User: The target is a DUF86 domain-containing protein from Rufibacter.

Target sequence: MRNKQGDVQRLQHIADAISDIEAFTKGVTFDSFSSNRMMVLACVKCFEIIGEAAGHLSEETKAEYTSIDWRNVKAFRNLMVHEYFKVSDRLVWQIIESNLPDLKRVVAKAIAALNTNLD

Starting nanobody, numbered sequentially along its chain: QVQLQESGGGLVQTGGSLRLSCKASGRSISDYLVAWSRQAPGKQREFVASILGSDGSAYYSGSVKGRFTVSRDNAKETVYLQMNDLKPEDSAVYYCAAIPIDGFFFSGGGPIYWGRGTQVTVSS

Predicted complex (target, then binder):
């Protein structure tokens, strides 16, 4: 049960942020996304939450889920926050389309595994 | 695994033009967002322009919009930054970077790659 409470909560924050992005972008085209500044900023905020939570996961949990590059999940937040690049709306959209489905699946698996070990 | 080499910098008069090149080796630029940034002495590095390698969608900072154009030649694995109507404020070292699109959150995506930079100096 080591780190169970902290890592479960961090993974849940990631899952909730992914679900929020999915809700914001349901039925949305890229053209609609890129012209809706509030939607773009909301998704960017969700990626900040994902990166923060990922950065706080225990080394034990990260070692169990090595298919995810936890460094890059955190680094995407730094790209958006520090503005060394302006992260284009296109890049945010491509991450949503090409990376989020598999991240959601792995995070859900991790949460289920940690919850199974509770009792 | 990807190496980026900038070229095309130099000295130019106010109002002049330069074209910078960012040549990639190792992997196709179609897999990346390629971004130009610049850093003047004593200043923070700032975004200039970016282009998505897969479809050519381009984005510009407000300070260069209308004067600079980013383009790509995927066959040559090269991204270009055409800089027109240059001003002394554009003087900086210009860097290109490649950000993987597919698999960025996964172990196969790889890191962000940076070039070494090319100097642009705009004289009054």

All structures and outcomes here are computed predictions, untested by experiment.

What's the verdict on the first trial, F to L at binder position 105?

Reply: Unfavorable: predicted binding is far weaker. In the starting binder, F105 of the CDR3 loop nestles among target F47, N72, V73, F76, I95, N99 and L103. With leucine, no reliable binding arrangement emerges, suggesting that this largely hydrophobic pocket needs the bigger, flat ring. The starting design remains the reference, meaning the best so far.

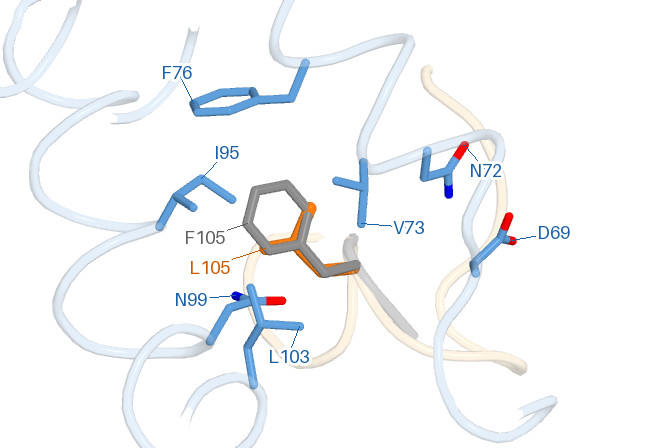
F to L at position 105, with the old side chain gray, the new one orange, and target residues including V73, F76 and I95 blue. In every panel, a dashed line is a polar contact in that particular model; the description keeps to bonds found in a majority of the models.

User: Does combining A to V at position 97, F to Y at 105 and G to D at 110 strengthen the binder's hold?

Reply: No, predicted binding gets much weaker. In the reference CDR3, A97 touches target F85, F105 fills its pocket, and the G110 backbone hydrogen-bonds to target N72. The variant cannot be placed with confidence. Added bulk or polarity may be responsible, but no single replacement can be blamed.

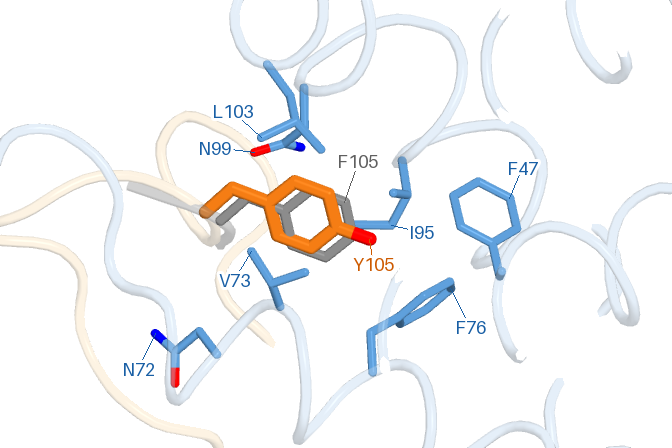
F to Y at position 105, with target F47, V73, F76 and L103.

User: How does I to Y at position 99 fare against the reference?

Reply: It fares better in the prediction and becomes the reference. This CDR3 residue keeps target L91 and trades target F85 for L79. In the framework, binder R45 reaches target K86 and binder F47 reaches target S88, while binder W114 leaves target F85. The benefit may come from this wider resettling.

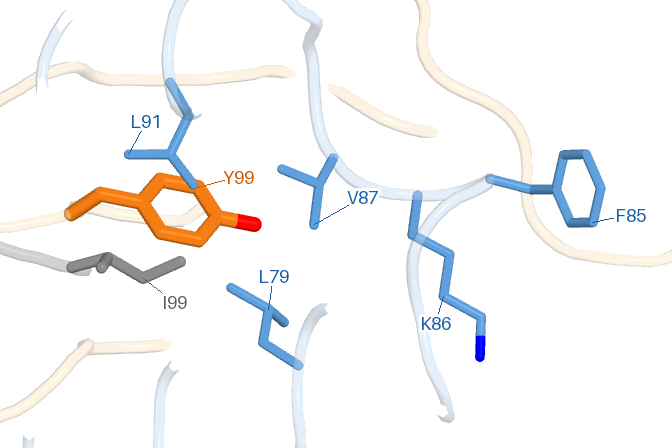
I to Y at position 99, with target L79, F85 and L91.

User: Is binding gained or reduced with P to Q at position 100, I to L at 101 and F to A at 104?

Reply: Reduced, and sharply, in the prediction. In the reference CDR3, P100 grazes target I95, I101 rests on target Q94, and F104 covers target N72, F76 and I95. Removing that ring plausibly costs hydrophobic packing, but the variant has no dependable pose and the replacements' effects cannot be separated.

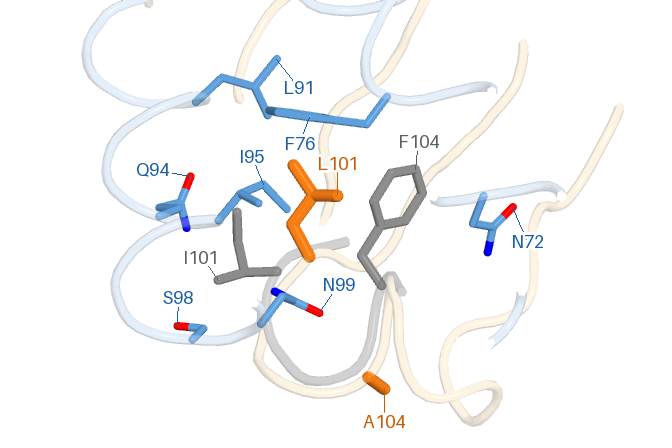
I to L at position 101 and F to A at 104, with target N72, F76, Q94 and I95.

User: Can F to Y at position 105, on its own, out-bind the reference?

Reply: No, it is predicted to fall far short. Tyrosine loses phenylalanine's contacts with target F47, V73 and L103. It sits instead where binder F104 normally lies, on target N72, F76 and I95, and F104 loses the first two. The pocket seems to reject the added hydroxyl, shifting the loop.

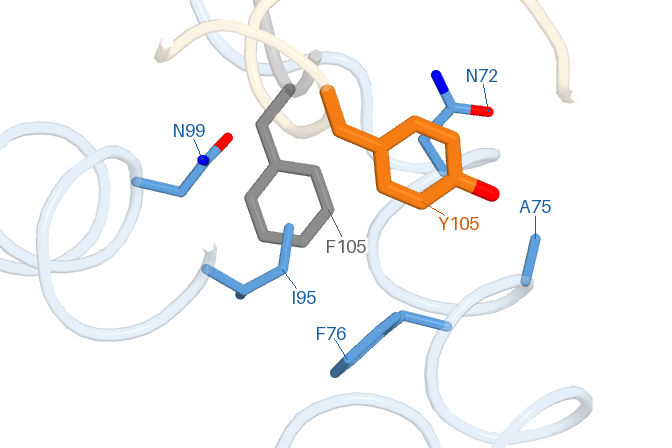
F to Y at position 105, with the old binder overlaid on the new pose near target N72, F76 and I95.

User: What's the verdict on S to L at position 57?

Reply: Unfavorable: modelled binding is far weaker. In CDR2, serine only brushes target R90, whereas leucine presses against it. However, binder R45, F47 and Y59 lose their respective contacts with target K86, S88 and F30. The bulkier side chain may nudge this face of the binder away.

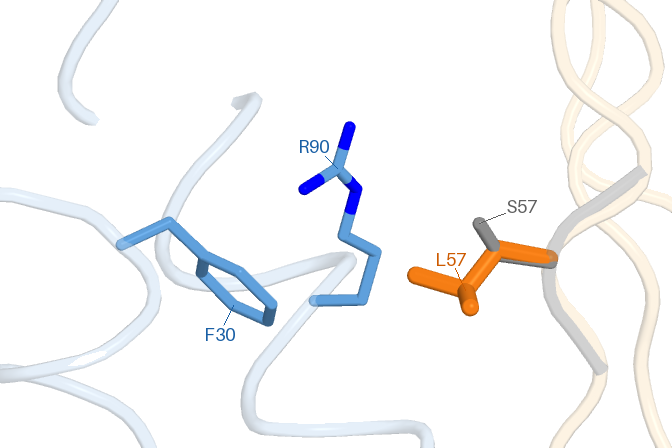
S to L at position 57, with the old binder overlaid on the new pose near target F30 and R90.

User: Does I to V at position 101 strengthen the binder's hold?

Reply: Yes, it strengthens predicted binding, and V101 joins Y99 in the reference. Valine keeps the contact with target Q94 and the backbone hydrogen bond to target N99, and adds target I95. Binder F47 also picks up target V87. Being one carbon smaller, valine may fit more snugly against the helix.

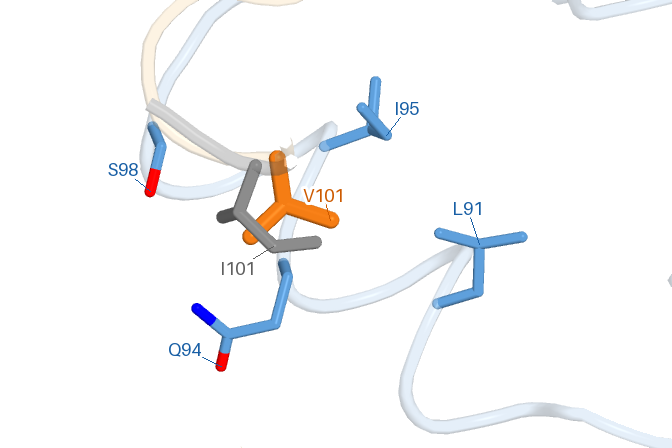
I to V at position 101, with target L91, Q94, I95 and S98.

User: How does L to F at position 33 compare with the reference?

Reply: It is predicted to fare worse. Either side chain at this CDR1 position lies against target R90 and L91. Binder Y59 gains a hydrogen bond to target R90, while binder F47 loses target V87. These contacts don't clearly explain the decline.

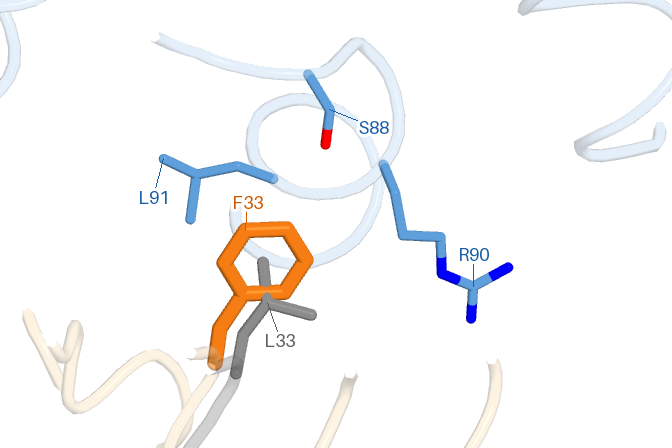
L to F at position 33, with target S88, R90 and L91.

User: Is binding gained or reduced with Y to H at position 99, G to R at 103 and F to S at 104?

Reply: Greatly reduced, by the prediction. Binder R103 forms a new salt bridge with target D102, but position 99 loses target L91, and position 104 gives up its backbone hydrogen bonds and its packing against target N72, F76 and I95. A charge pair probably cannot repay so much lost contact.

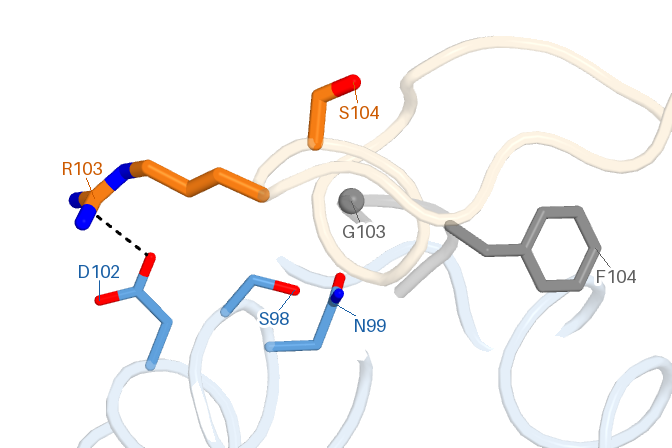
F to S at position 104 and G to R at 103, with the old binder overlaid on the new pose near target S98, N99 and D102.

User: Can a variant with L to S at position 33, S to T at 57 and Y to F at 99 out-bind the reference?

Reply: No, its computed binding falls far short. In the reference, L33 and Y99 both touch target L91, and L33 and S57 border target R90. Serine at 33 might leave this patch poorly covered, but without a trustworthy pose the cause stays open.

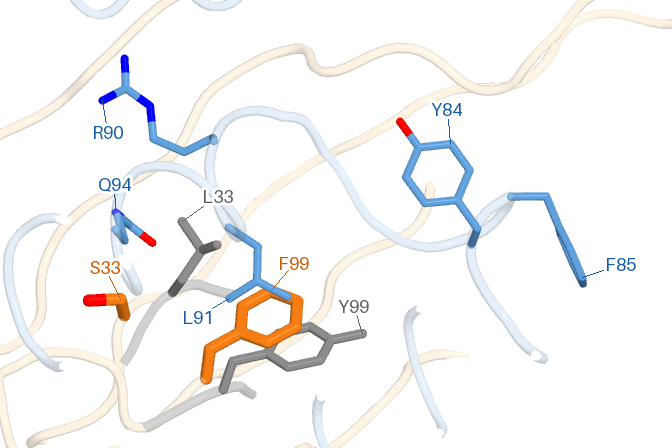
Y to F at position 99 and L to S at 33, with target F85, R90 and L91.

User: What's the verdict on G to V at position 110?

Reply: Unfavorable: weaker binding is expected. Glycine's backbone hydrogen bond to target N72 disappears, and valine hardly reaches that residue. Glycine may permit a loop shape that branched valine resists.

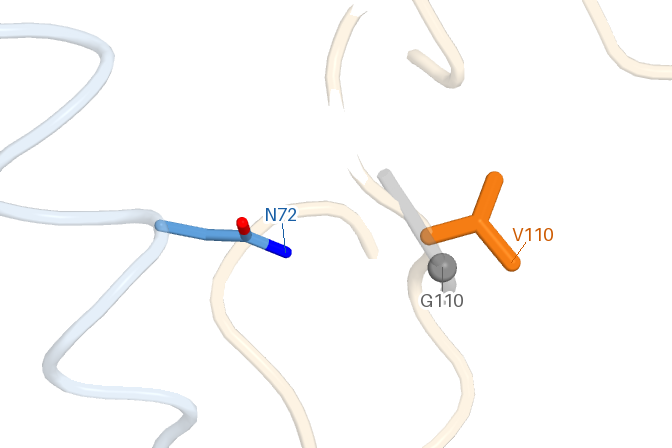
G to V at position 110, with target N72.

User: Does combining L to F at position 33, Y to M at 99 and P to G at 111 strengthen the hold?

Reply: Yes, predicted binding strengthens, and all three replacements enter the reference. Where Y99 touches only target L91, M99 also reaches F76, L79 and I95, perhaps because its flexible chain follows this hydrophobic surface. Binder F33 keeps target L91 and exchanges R90 for F85 and S88, while G111 in CDR3 just skims target N72. Binder F47 moves from target V87 and S88 to Y84 and K86. This trial alone cannot divide the credit.

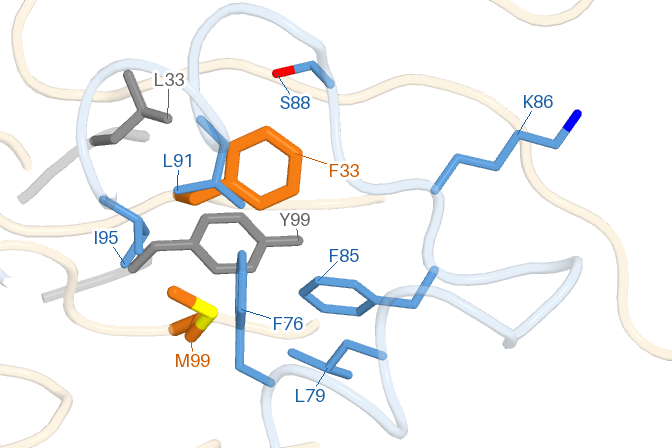
Y to M at position 99 and L to F at 33, with target F76, L79, F85, L91 and I95.

User: How does a variant with F to L at position 33, V to I at 101 and F to Y at 104 fare?

Reply: Far worse than the reference, as modelled. Position 33 loses target F85 and S88, position 101 retains only target Q94, and position 104 leaves target N72 and F76. The salt bridge between binder D55 and target R90 also breaks. The new hydroxyl may unsettle CDR3, though any of the replacements could contribute.

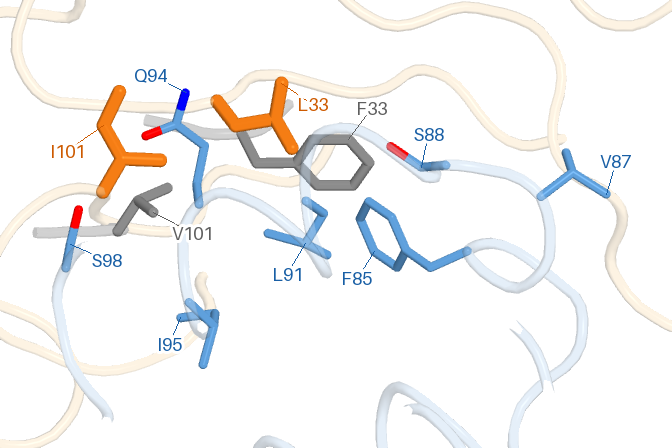
V to I at position 101 and F to L at 33, with target F85, L91, Q94 and I95.

User: Is binding gained or reduced with L to I at position 52, V to I at 101 and F to Y at 105?

Reply: Predicted binding is heavily reduced. In the reference, L52 in CDR2 leans on target R90 and Q94, while V101 and F105 both meet target I95. The variant finds no convincing placement. Earlier trials disfavor both I101 and Y105, so this says little about position 52.

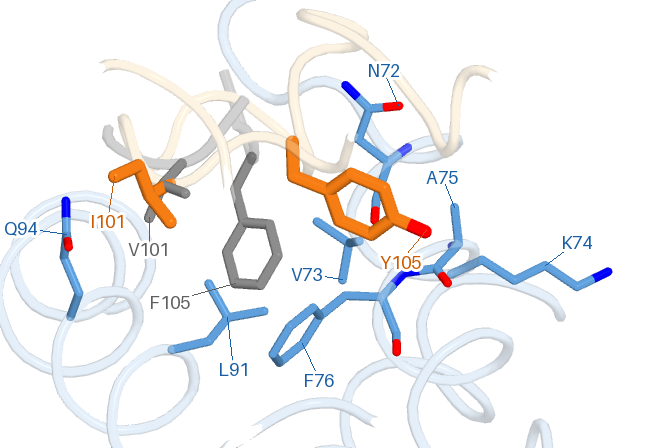
F to Y at position 105 and V to I at 101, with the variant overlaid on the earlier pose near target N72, F76 and Q94.

User: Can F to L at position 33, by itself, out-bind the reference?

Reply: No, it falls short in the prediction. Leucine keeps target F85 and L91 but loses S88, and binder M99 slips off target I95. Since leucine does better in the earlier comparison, phenylalanine's advantage appears to depend on binder M99, G111 or both.

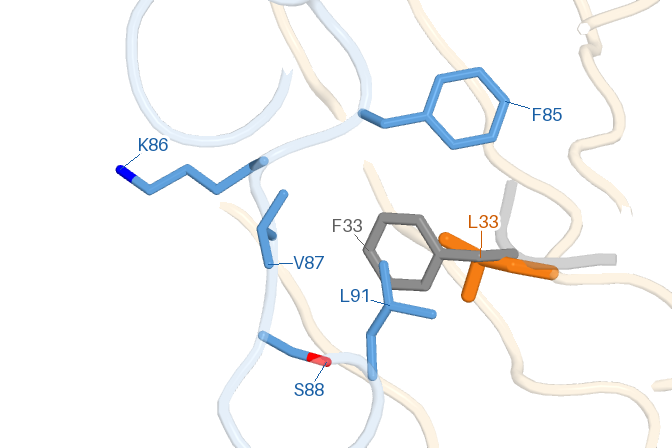
F to L at position 33, with target F85, S88 and L91.

User: What's the verdict on S to N at position 107?

Reply: Indifferent: no real change in predicted binding, so the reference keeps serine. Either residue at this CDR3 position touches target S67 and makes a backbone-to-backbone hydrogen bond with it, which may be why the side chain matters little.

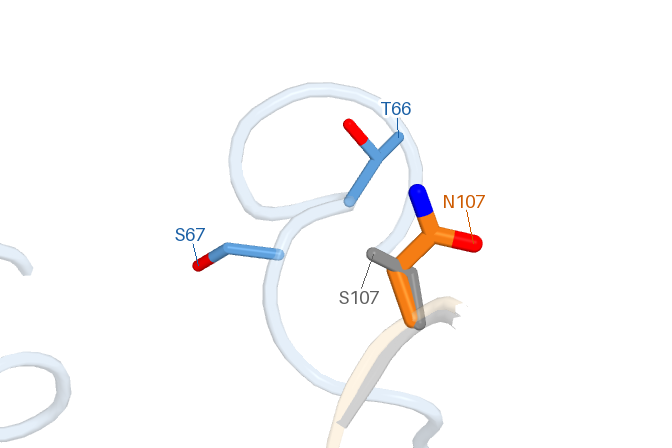
S to N at position 107, with target T66 and S67.

User: Which design is best overall, and what does this target want from a binder?

Reply: The best carries L to F at position 33, I to M at 99, I to V at 101 and P to G at 111. It is predicted to bind far better than the start, with a confidently modelled interface.

Final sequence: QVQLQESGGGLVQTGGSLRLSCKASGRSISDYFVAWSRQAPGKQREFVASILGSDGSAYYSGSVKGRFTVSRDNAKETVYLQMNDLKPEDSAVYYCAAMPVDGFFFSGGGGIYWGRGTQVTVSS

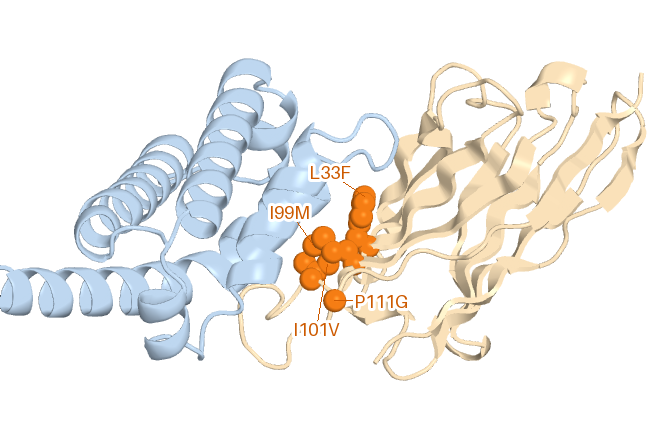
The final complex, with the target pale blue, the binder pale orange, and side chains that differ from the start as orange spheres.

The predictions favor a hydrophobic CDR3 laid against the target's helices. Binder F105 fills the pocket around target V73, F76 and L103, flanked by binder F104 and F106. Compact valine suits position 101, and flexible methionine at 99 works in combination with F33 and G111. Glycine at 110 preserves a backbone hydrogen bond, while 107 accepts serine or asparagine. Around this core, binder D55 pairs with target R90, and framework F47 and W114 meet the target's Y84 to K86 loop, though no trial varies these residues.

The predictions disfavor leucine or tyrosine at 105, leucine at 57 and valine at 110. Every variant replacing F104 also does far worse, although always alongside other replacements. A new contact is best weighed against the contacts that disappear with it.